# A helical minibinder against a YacL family protein

Let's begin with a phenylalanine. It sits in a loop of our target, a YacL family protein from Pontibacterium, with an acidic residue right next door, so a binder meets an oily ring and a negative charge side by side.

Here is the target: MEYEFSQDFTGPEARFSMGHEALGYWLTQEVGDRADKIASLFKALNDLTQGTAWDFVLDGFEYDLLLSRNDATVKAHSLNAGDEADLEEDMDFYDAESSARCGLEDFASLLKDWAEFVGYAG

And here is our starting binder, two helices joined by a loop: SEAEKMAIGKPIRQIFDSIMDDALDELKAETGGKPSKKQYKEFIAYIRFLTKMMKITIFIVLN

This is the structural model for those sequences.
Amino acid sequence: MEYEFSQDFTGPEARFSMGHEALGYWLTQEVGDRADKIASLFKALNDLTQGTAWDFVLDGFEYDLLLSRNDATVKAHSLNAGDEADLEEDMDFYDAESSARCGLEDFASLLKDWAEFVGYAG
Amino acid sequence: SEAEKMAIGKPIRQIFDSIMDDALDELKAETGGKPSKKQYKEFIAYIRFLTKMMKITIFIVLN
């Protein structure tokens, strides 16, 4: 999983290699430099690591984030809403942009790098 | 300066983020947390419209 960060006047941006584009869109649009979101994600990672939680879900504008003790998944809301219609009509539209998954340790490293990039003080 | 531009852009983004947060809460309340495919499609179109308006607004204010 490869990614690059950049700063724009509309906020920080993350761009990912092929197969993980949805993480970039989610991180850019739905996390940004928002301290409340970043703090909640670090707390969730700590709870999963310490075994006080099994999973964590963060509802977003276009994407949901699902964390387990093993991995992190970002998936578009359209995949959740249109069960039977998704596969035919949404496949071309949402294929590369509709979901992304990585190991939980990779997600934790990503969040640390993002937090440093945006100047998170927590 | 770059610092001044960032100081102007950040509050504008925060306003749009708040509008989008409220819109998501409203969608969940109206649909009981289970929007239809059409409702999600319309909501995402609205979010993307707000994001474009945010970028345009920041561009106008900075120029």
């Amino acid at each position: 999983m490869e990614y690059e960060f950049s700063q724009d006047f509309t906020g920080p941006e993350a761009r990912f290699s092929m197969g993980h584009e949805a993480l970039g869109y989610w991180l850019t649009q739905e996390v940004g430099d928002r301290a409340d979101k970043i703090a909640s994600l670090f707390k969730a990672l700590n709870d999963l690591t310490q075994g006080t939680a099994w999973d964590f879900v963060l509802d977003g504008f276009e994407y949901d984030l699902l964390l387990s003790r093993n991995d992190a998944t970002v998936k578009a809301h359209s995949l959740n809403a249109g069960d039977e219609a998704d596969l035919e009509e949404d496949m071309d539209f949402y294929d590369a942009e509709s979901s992304a998954r990585c190991g939980l340790e990779d997600f934790a490293s990503l969040l640390k790098d993002w937090a440093e990039f945006v100047g998170y003080a927590g | 300066s770059e610092a001044e531009k960032m100081a102007i852009g950040k509050p504008i983004r925060q306003i749009f983020d708040s509008i989008m947060d409220d819109a998501l809460d409203e969608l969940k309340a109206e649909t009981g947390g289970k929007p239809s495919k059409k409702q999600y499609k319309e909501f995402i179109a609205y979010i993307r419209f707000l994001t474009k308006m945010m970028k345009i607004t920041i561009f106008i204010v900075l120029n």

That phenylalanine is the target's F61, and a second one, F9, meets the two ends of the binder. Every structure and every change in binding here comes from computation, not experiment. Each trial makes substitutions in the best binder so far, which we call the parent.

## 1. Position 28

We start with K to H at position 28, in helix 1, where the lysine forms a salt bridge with the target's D59. The binder ends up with about the same predicted binding, so the parent stays. Histidine hydrogen-bonds to D59, which suggests a polar partner serves as well as a charged one.

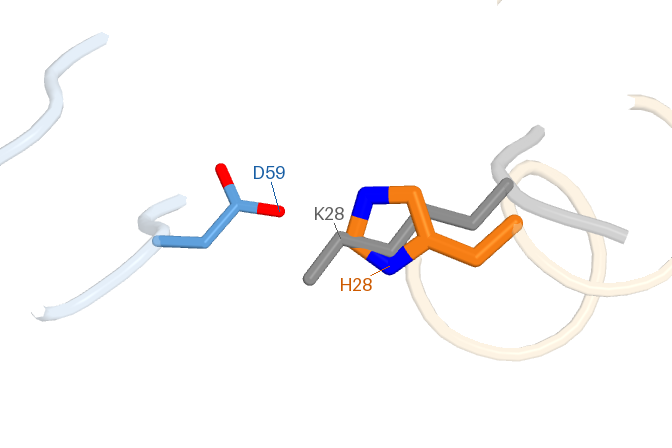
K to H at position 28 beside the target's D59, with the old side chain gray, the new one orange and target residues blue. Each close-up shows one of several predicted models, with close polar atoms joined by dashes; the text follows the consensus of the predictions, so the two can differ.

## 2. Positions 43 and 48

In helix 2, take F to M at position 43 and R to I at position 48. The phenylalanine rests against the target's F61, and the arginine pairs with its E62. Relative to the parent, the predicted interaction is weaker, and we drop both. No reliable bound arrangement emerges. Losing either the ring or the charge could be responsible.

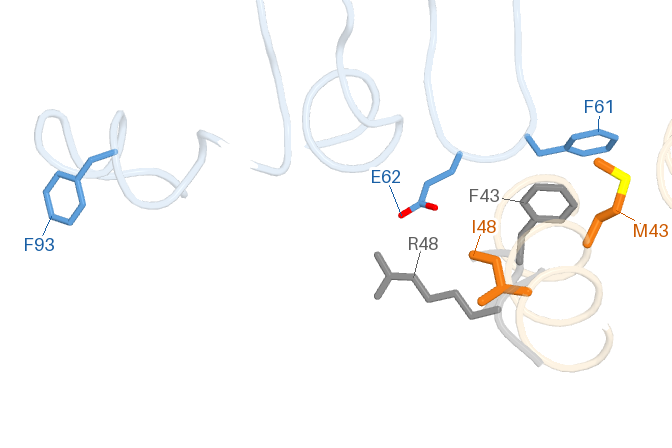
R to I at position 48 and F to M at position 43, with the target's F61, E62 and F93.

## 3. Position 37

Now K to E at position 37, reversing a helix 2 charge that lies against the target's G82. Once this is made, the binder is expected to grip about as tightly, and we keep the parent. Glutamate finds no lasting partner, so the lysine probably contributes little.

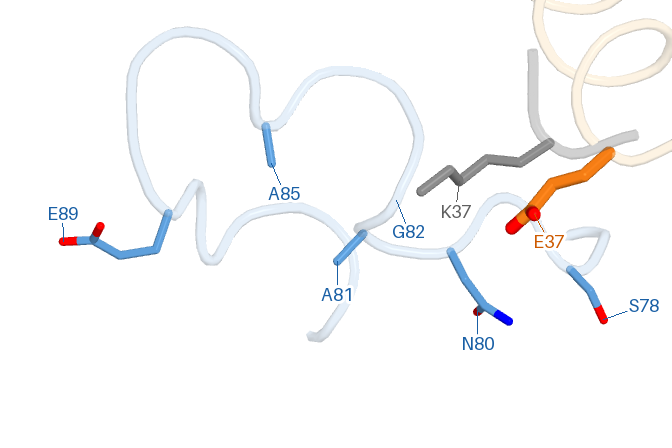
K to E at position 37, near the target's S78, N80, A81 and G82.

## 4. Position 13

Consider R to I at position 13, in helix 1. This arginine hydrogen-bonds to the target's backbone at T10, T28 and Q29. The binder comes out worse in predicted binding, and the arginine stays. The variant cannot be placed with confidence, plausibly because isoleucine offers neither side-chain hydrogen bonds nor charge.

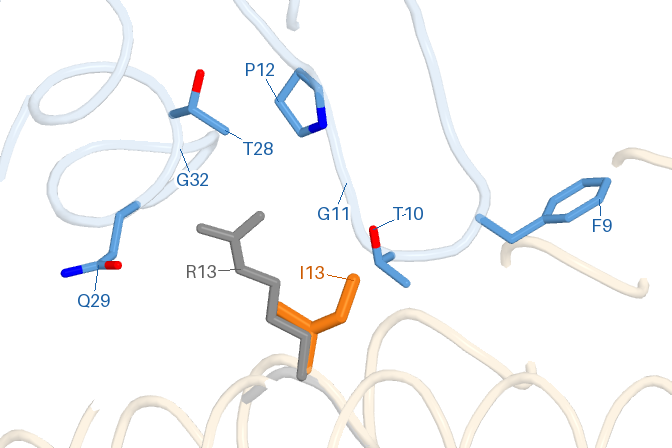
R to I at position 13, overlaid on the parent's pose, near the target's T10, T28 and Q29.

## 5. Positions 9 and 20

Next come G to I at position 9 and M to I at position 20, both in helix 1. The glycine grazes the target's F9, and the methionine leans on its F61. Together they weaken the predicted interaction, so neither is kept. The pose is uncertain. Branched side chains may crowd these rings, but we cannot say which substitution matters.

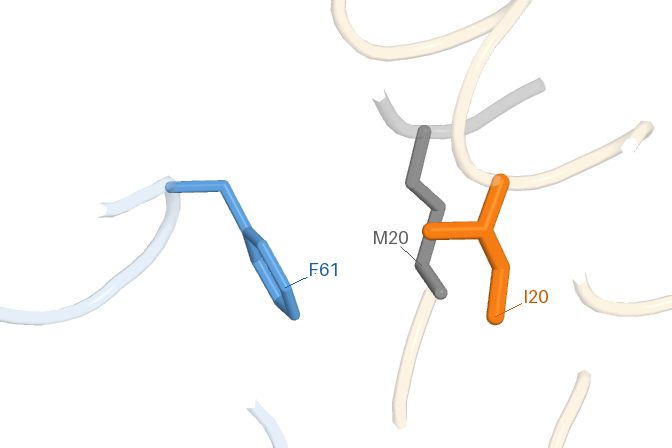
M to I at position 20, beside the target's F61.

## 6. Position 35

In the binder's loop, we try P to V at position 35, which has no regular contact with the target. The modelled grip loosens, and the parent stands. No dependable pose appears, and contacts don't explain why. Perhaps proline's rigidity helps align the helices.

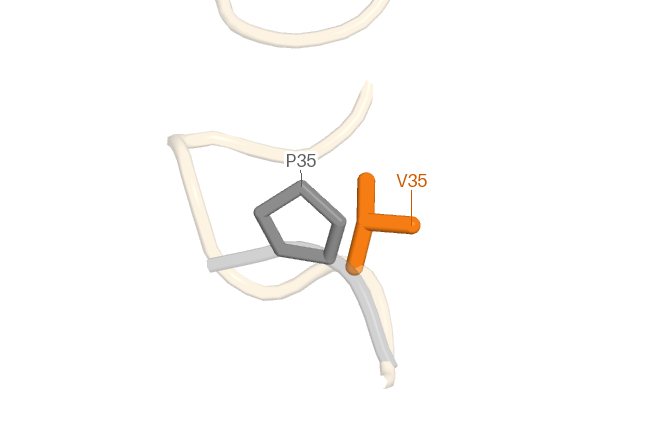
P to V at position 35, overlaid on the parent's pose, with no target residue near enough to draw.

## 7. Position 36

Its loop neighbour also lacks a lasting target contact, and here we make S to I at position 36. The binder is predicted to bind worse, so serine remains. Again the placement is unreliable. Serine often caps the start of a helix, which isoleucine cannot do, though that is only a guess here.

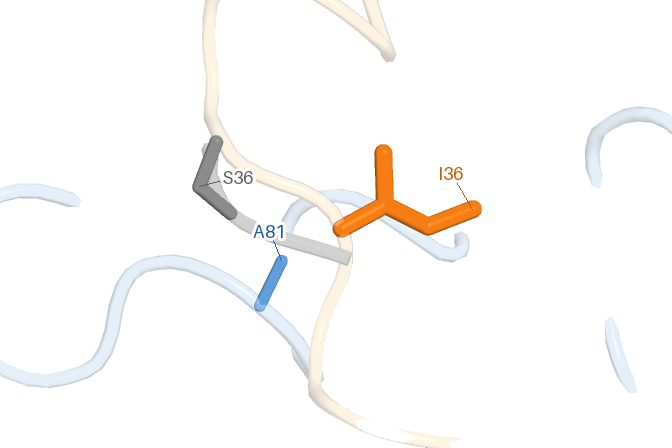
S to I at position 36, overlaid on the parent's pose, near the target's A81.

## 8. Positions 2 and 55

Take E to Y at position 2, in helix 1, and K to I at position 55, in helix 2. The old residues touch the target's F9 and T10, respectively. The computed interaction is weaker than the parent's, and we set the pair aside. Without a trustworthy pose, we cannot assign the loss to either.

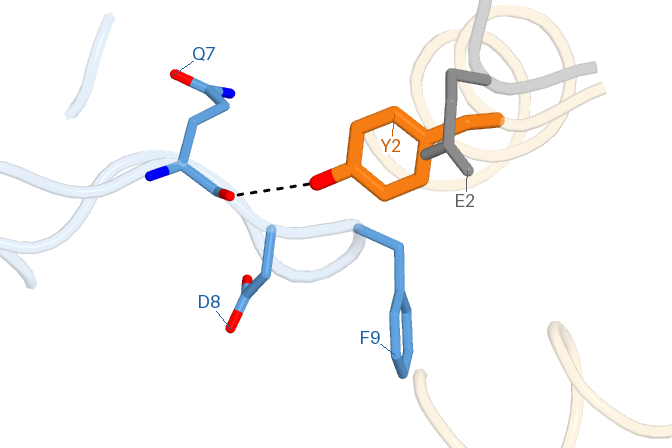
E to Y at position 2, with the target's Q7, D8 and F9.

## 9. Positions 17 and 40

Now D to S at position 17, where helix 1 meets the target's R34, and Y to H at position 40, where helix 2 meets its H77. The expected grip is about the same, and the parent stays. Both smaller residues keep those partners, which may explain the tolerance. The binder's R13 also trades its backbone hydrogen bonds for a salt bridge with the target's D33.

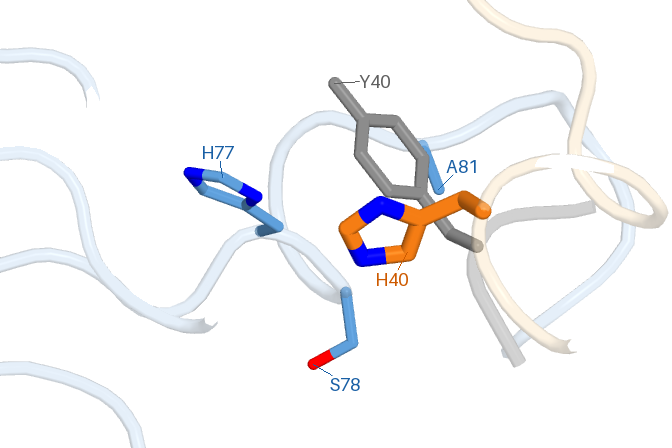
Y to H at position 40, with the target's H77, S78 and A81.

## 10. Positions 24 and 40

Here we pair L to H at position 24, in helix 1, with Y to R at position 40. The leucine touches the target's F61, and the tyrosine its H77. The binder ends up better in predicted binding and becomes our parent.

Histidine spreads across the target's D59, G60 and F61. Arginine stays against H77, adding a salt bridge with D59 and a hydrogen bond to the G60 backbone. Polar side chains plausibly suit this acidic edge, though we cannot divide the credit. Meanwhile, the binder's R13 takes over the target's D33 from the binder's K10.

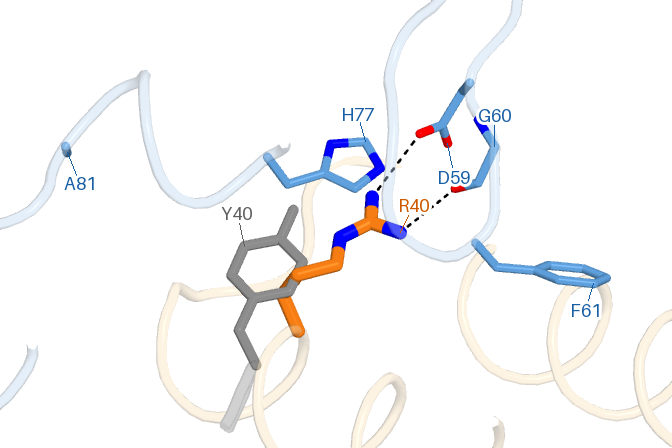
Y to R at position 40, with the target's D59, G60, F61 and H77.

## 11. Positions 5 and 37

Next are K to F at position 5, in helix 1, and K to L at position 37. The first lysine lies on the target's F9, while the second now just brushes its A81. The predicted interaction weakens, and both lysines stay.

Phenylalanine reaches the target's F9 through P12 and also D33, while leucine has no lasting contact. The binder's M6 loses the target's Q7, and its R13 shifts. So a wider footprint at one position may unsettle others.

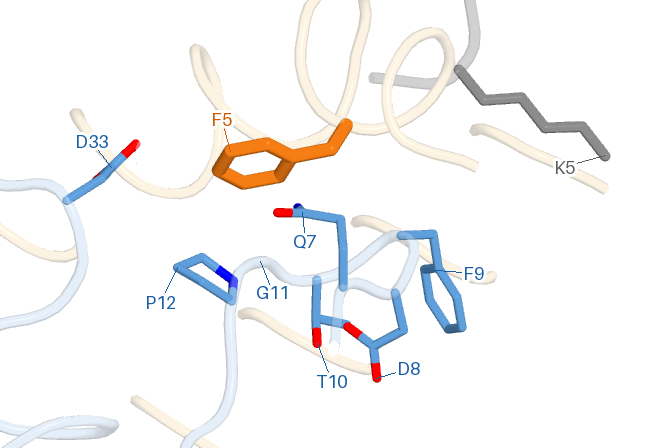
K to F at position 5, with the parent overlaid on the new pose, near the target's F9, T10, G11, P12 and D33.

## 12. Position 51

Consider T to R at position 51, in helix 2, where threonine only skims the target's Q29. Once this is made, the binder is predicted to grip far more tightly, and we carry it forward.

Arginine lies along Q29, hydrogen-bonds to its backbone and forms a salt bridge with the target's E62. Helix 2 also picks up the target's L79. This substitution comes alone, so it earns the credit, probably by bringing a positive charge to an acid that threonine cannot reach.

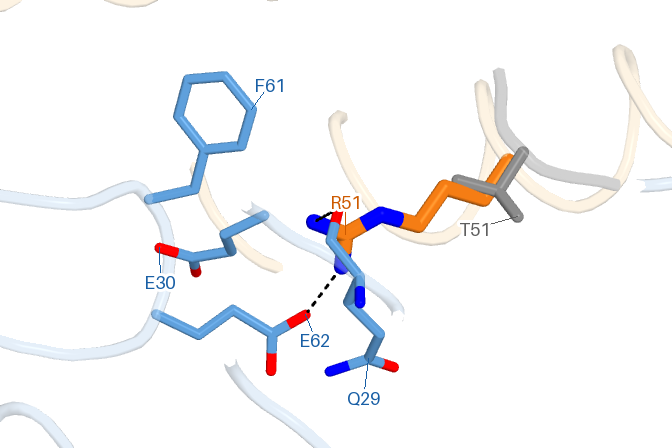
T to R at position 51, with the target's Q29, E30, F61 and E62.

## 13. Positions 43 and 62

In helix 2, we combine F to M at position 43 with L to A at position 62. The old residues cover the target's F61 and F9, respectively. Predicted binding is worse, so we keep the parent. Methionine has no consistent contact, and alanine scarcely reaches F9. Both rings lose cover, and either loss might account for the result.

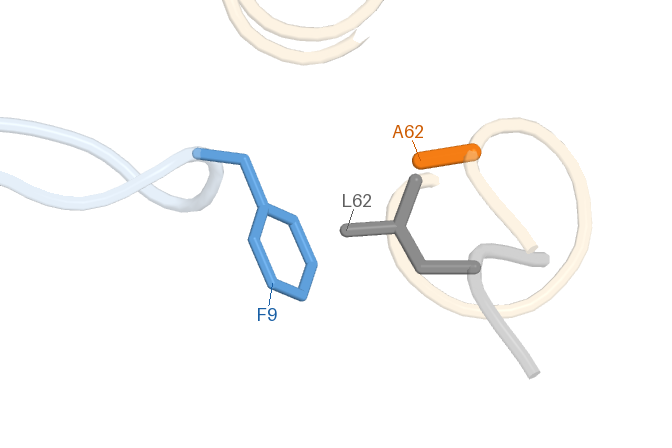
L to A at position 62, beside the target's F9.

## 14. Position 17

Now D to W at position 17, where aspartate currently forms a salt bridge with the target's R34. The modelled interaction is neither stronger nor weaker, and the parent stands. Tryptophan touches the target's Q29, E30, V31, R34 and F61, so added surface may simply offset the lost charge pair.

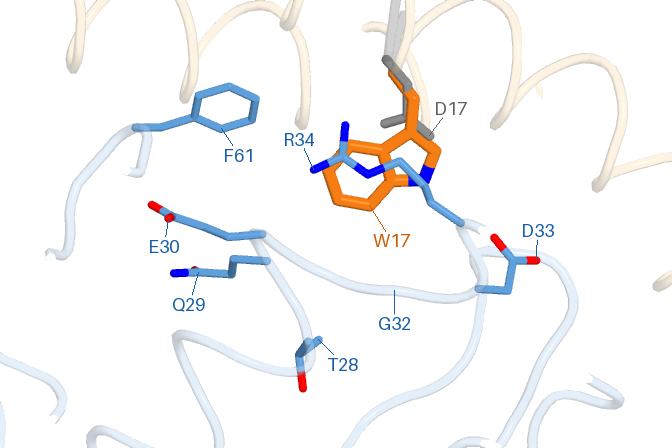
D to W at position 17, with the target's Q29, E30, R34 and F61.

## 15. Positions 2 and 20

Take E to Y at position 2 and M to K at position 20, where the old residues touch the target's F9 and F61, respectively. The expected grip tightens, and this becomes the parent.

Both keep their partners. Tyrosine may offer ring-to-ring contact, while lysine can lay its chain along F61 and bring positive charge to an acidic region. The binder's R40 and R51 lose their backbone hydrogen bonds, so those appear dispensable. The same tyrosine is part of the weaker design in trial 8, so its company seems to matter, and neither substitution gets sole credit.

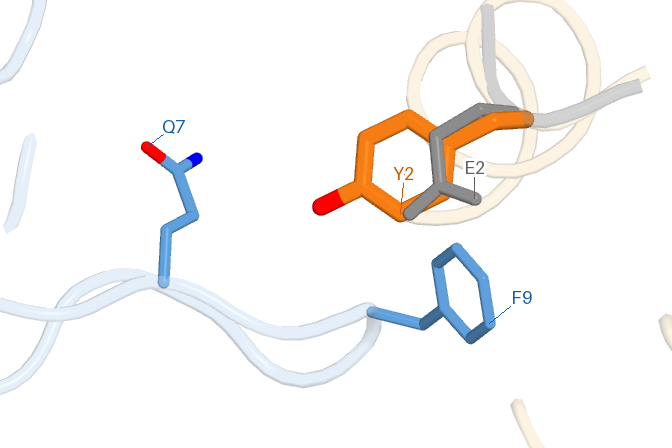
E to Y at position 2, with the target's Q7 and F9.

## 16. Positions 17 and 40

We pair D to E at position 17 with R to T at position 40. The aspartate pairs with the target's R34, and the arginine engages its D59 and H77. Predicted binding ends up about as before, and the parent stays. Glutamate preserves the salt bridge, while threonine hardly reaches H77. The arginine's contacts may therefore matter less than they appear to, unless the glutamate compensates.

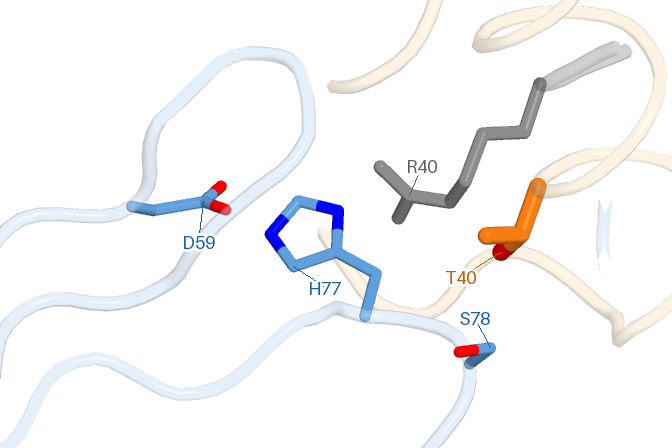
R to T at position 40, with the target's D59, H77 and S78.

## What this target wants

Our best design comes from trial 15 and is predicted to bind far better than the start, with a confidently modelled interface. It carries Y2, K20, H24, R40 and R51: SYAEKMAIGKPIRQIFDSIKDDAHDELKAETGGKPSKKQRKEFIAYIRFLRKMMKITIFIVLN

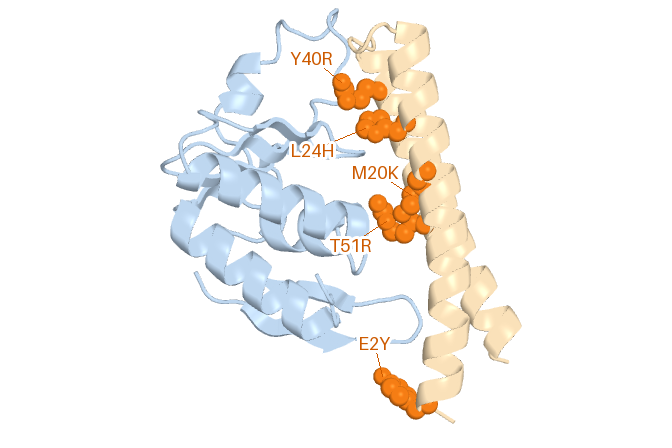
The final complex, with the target pale blue, the binder pale orange and side chains that differ from the start as orange spheres.

The predictions favor covering both target phenylalanines. The binder's F43 and I47 provide hydrophobic contact at F61, flanked by K20 and H24, while its Y2, K5, M6, I58 and L62 surround F9.

They also favor long, positive side chains facing the target's acids. The clearest case is the binder's R51, which joins R48 at the target's E62. Its R13 also appears important, whether it meets the target's backbone or D33. Binder positions 17, 28, 37 and 40 look more forgiving.

The predictions argue against isoleucine at position 13 and against replacing the loop's P35 or S36 with branched hydrophobic residues. More tentatively, since those substitutions come in pairs, they discourage thinning the cover on either ring or adding a bulky aromatic at position 5.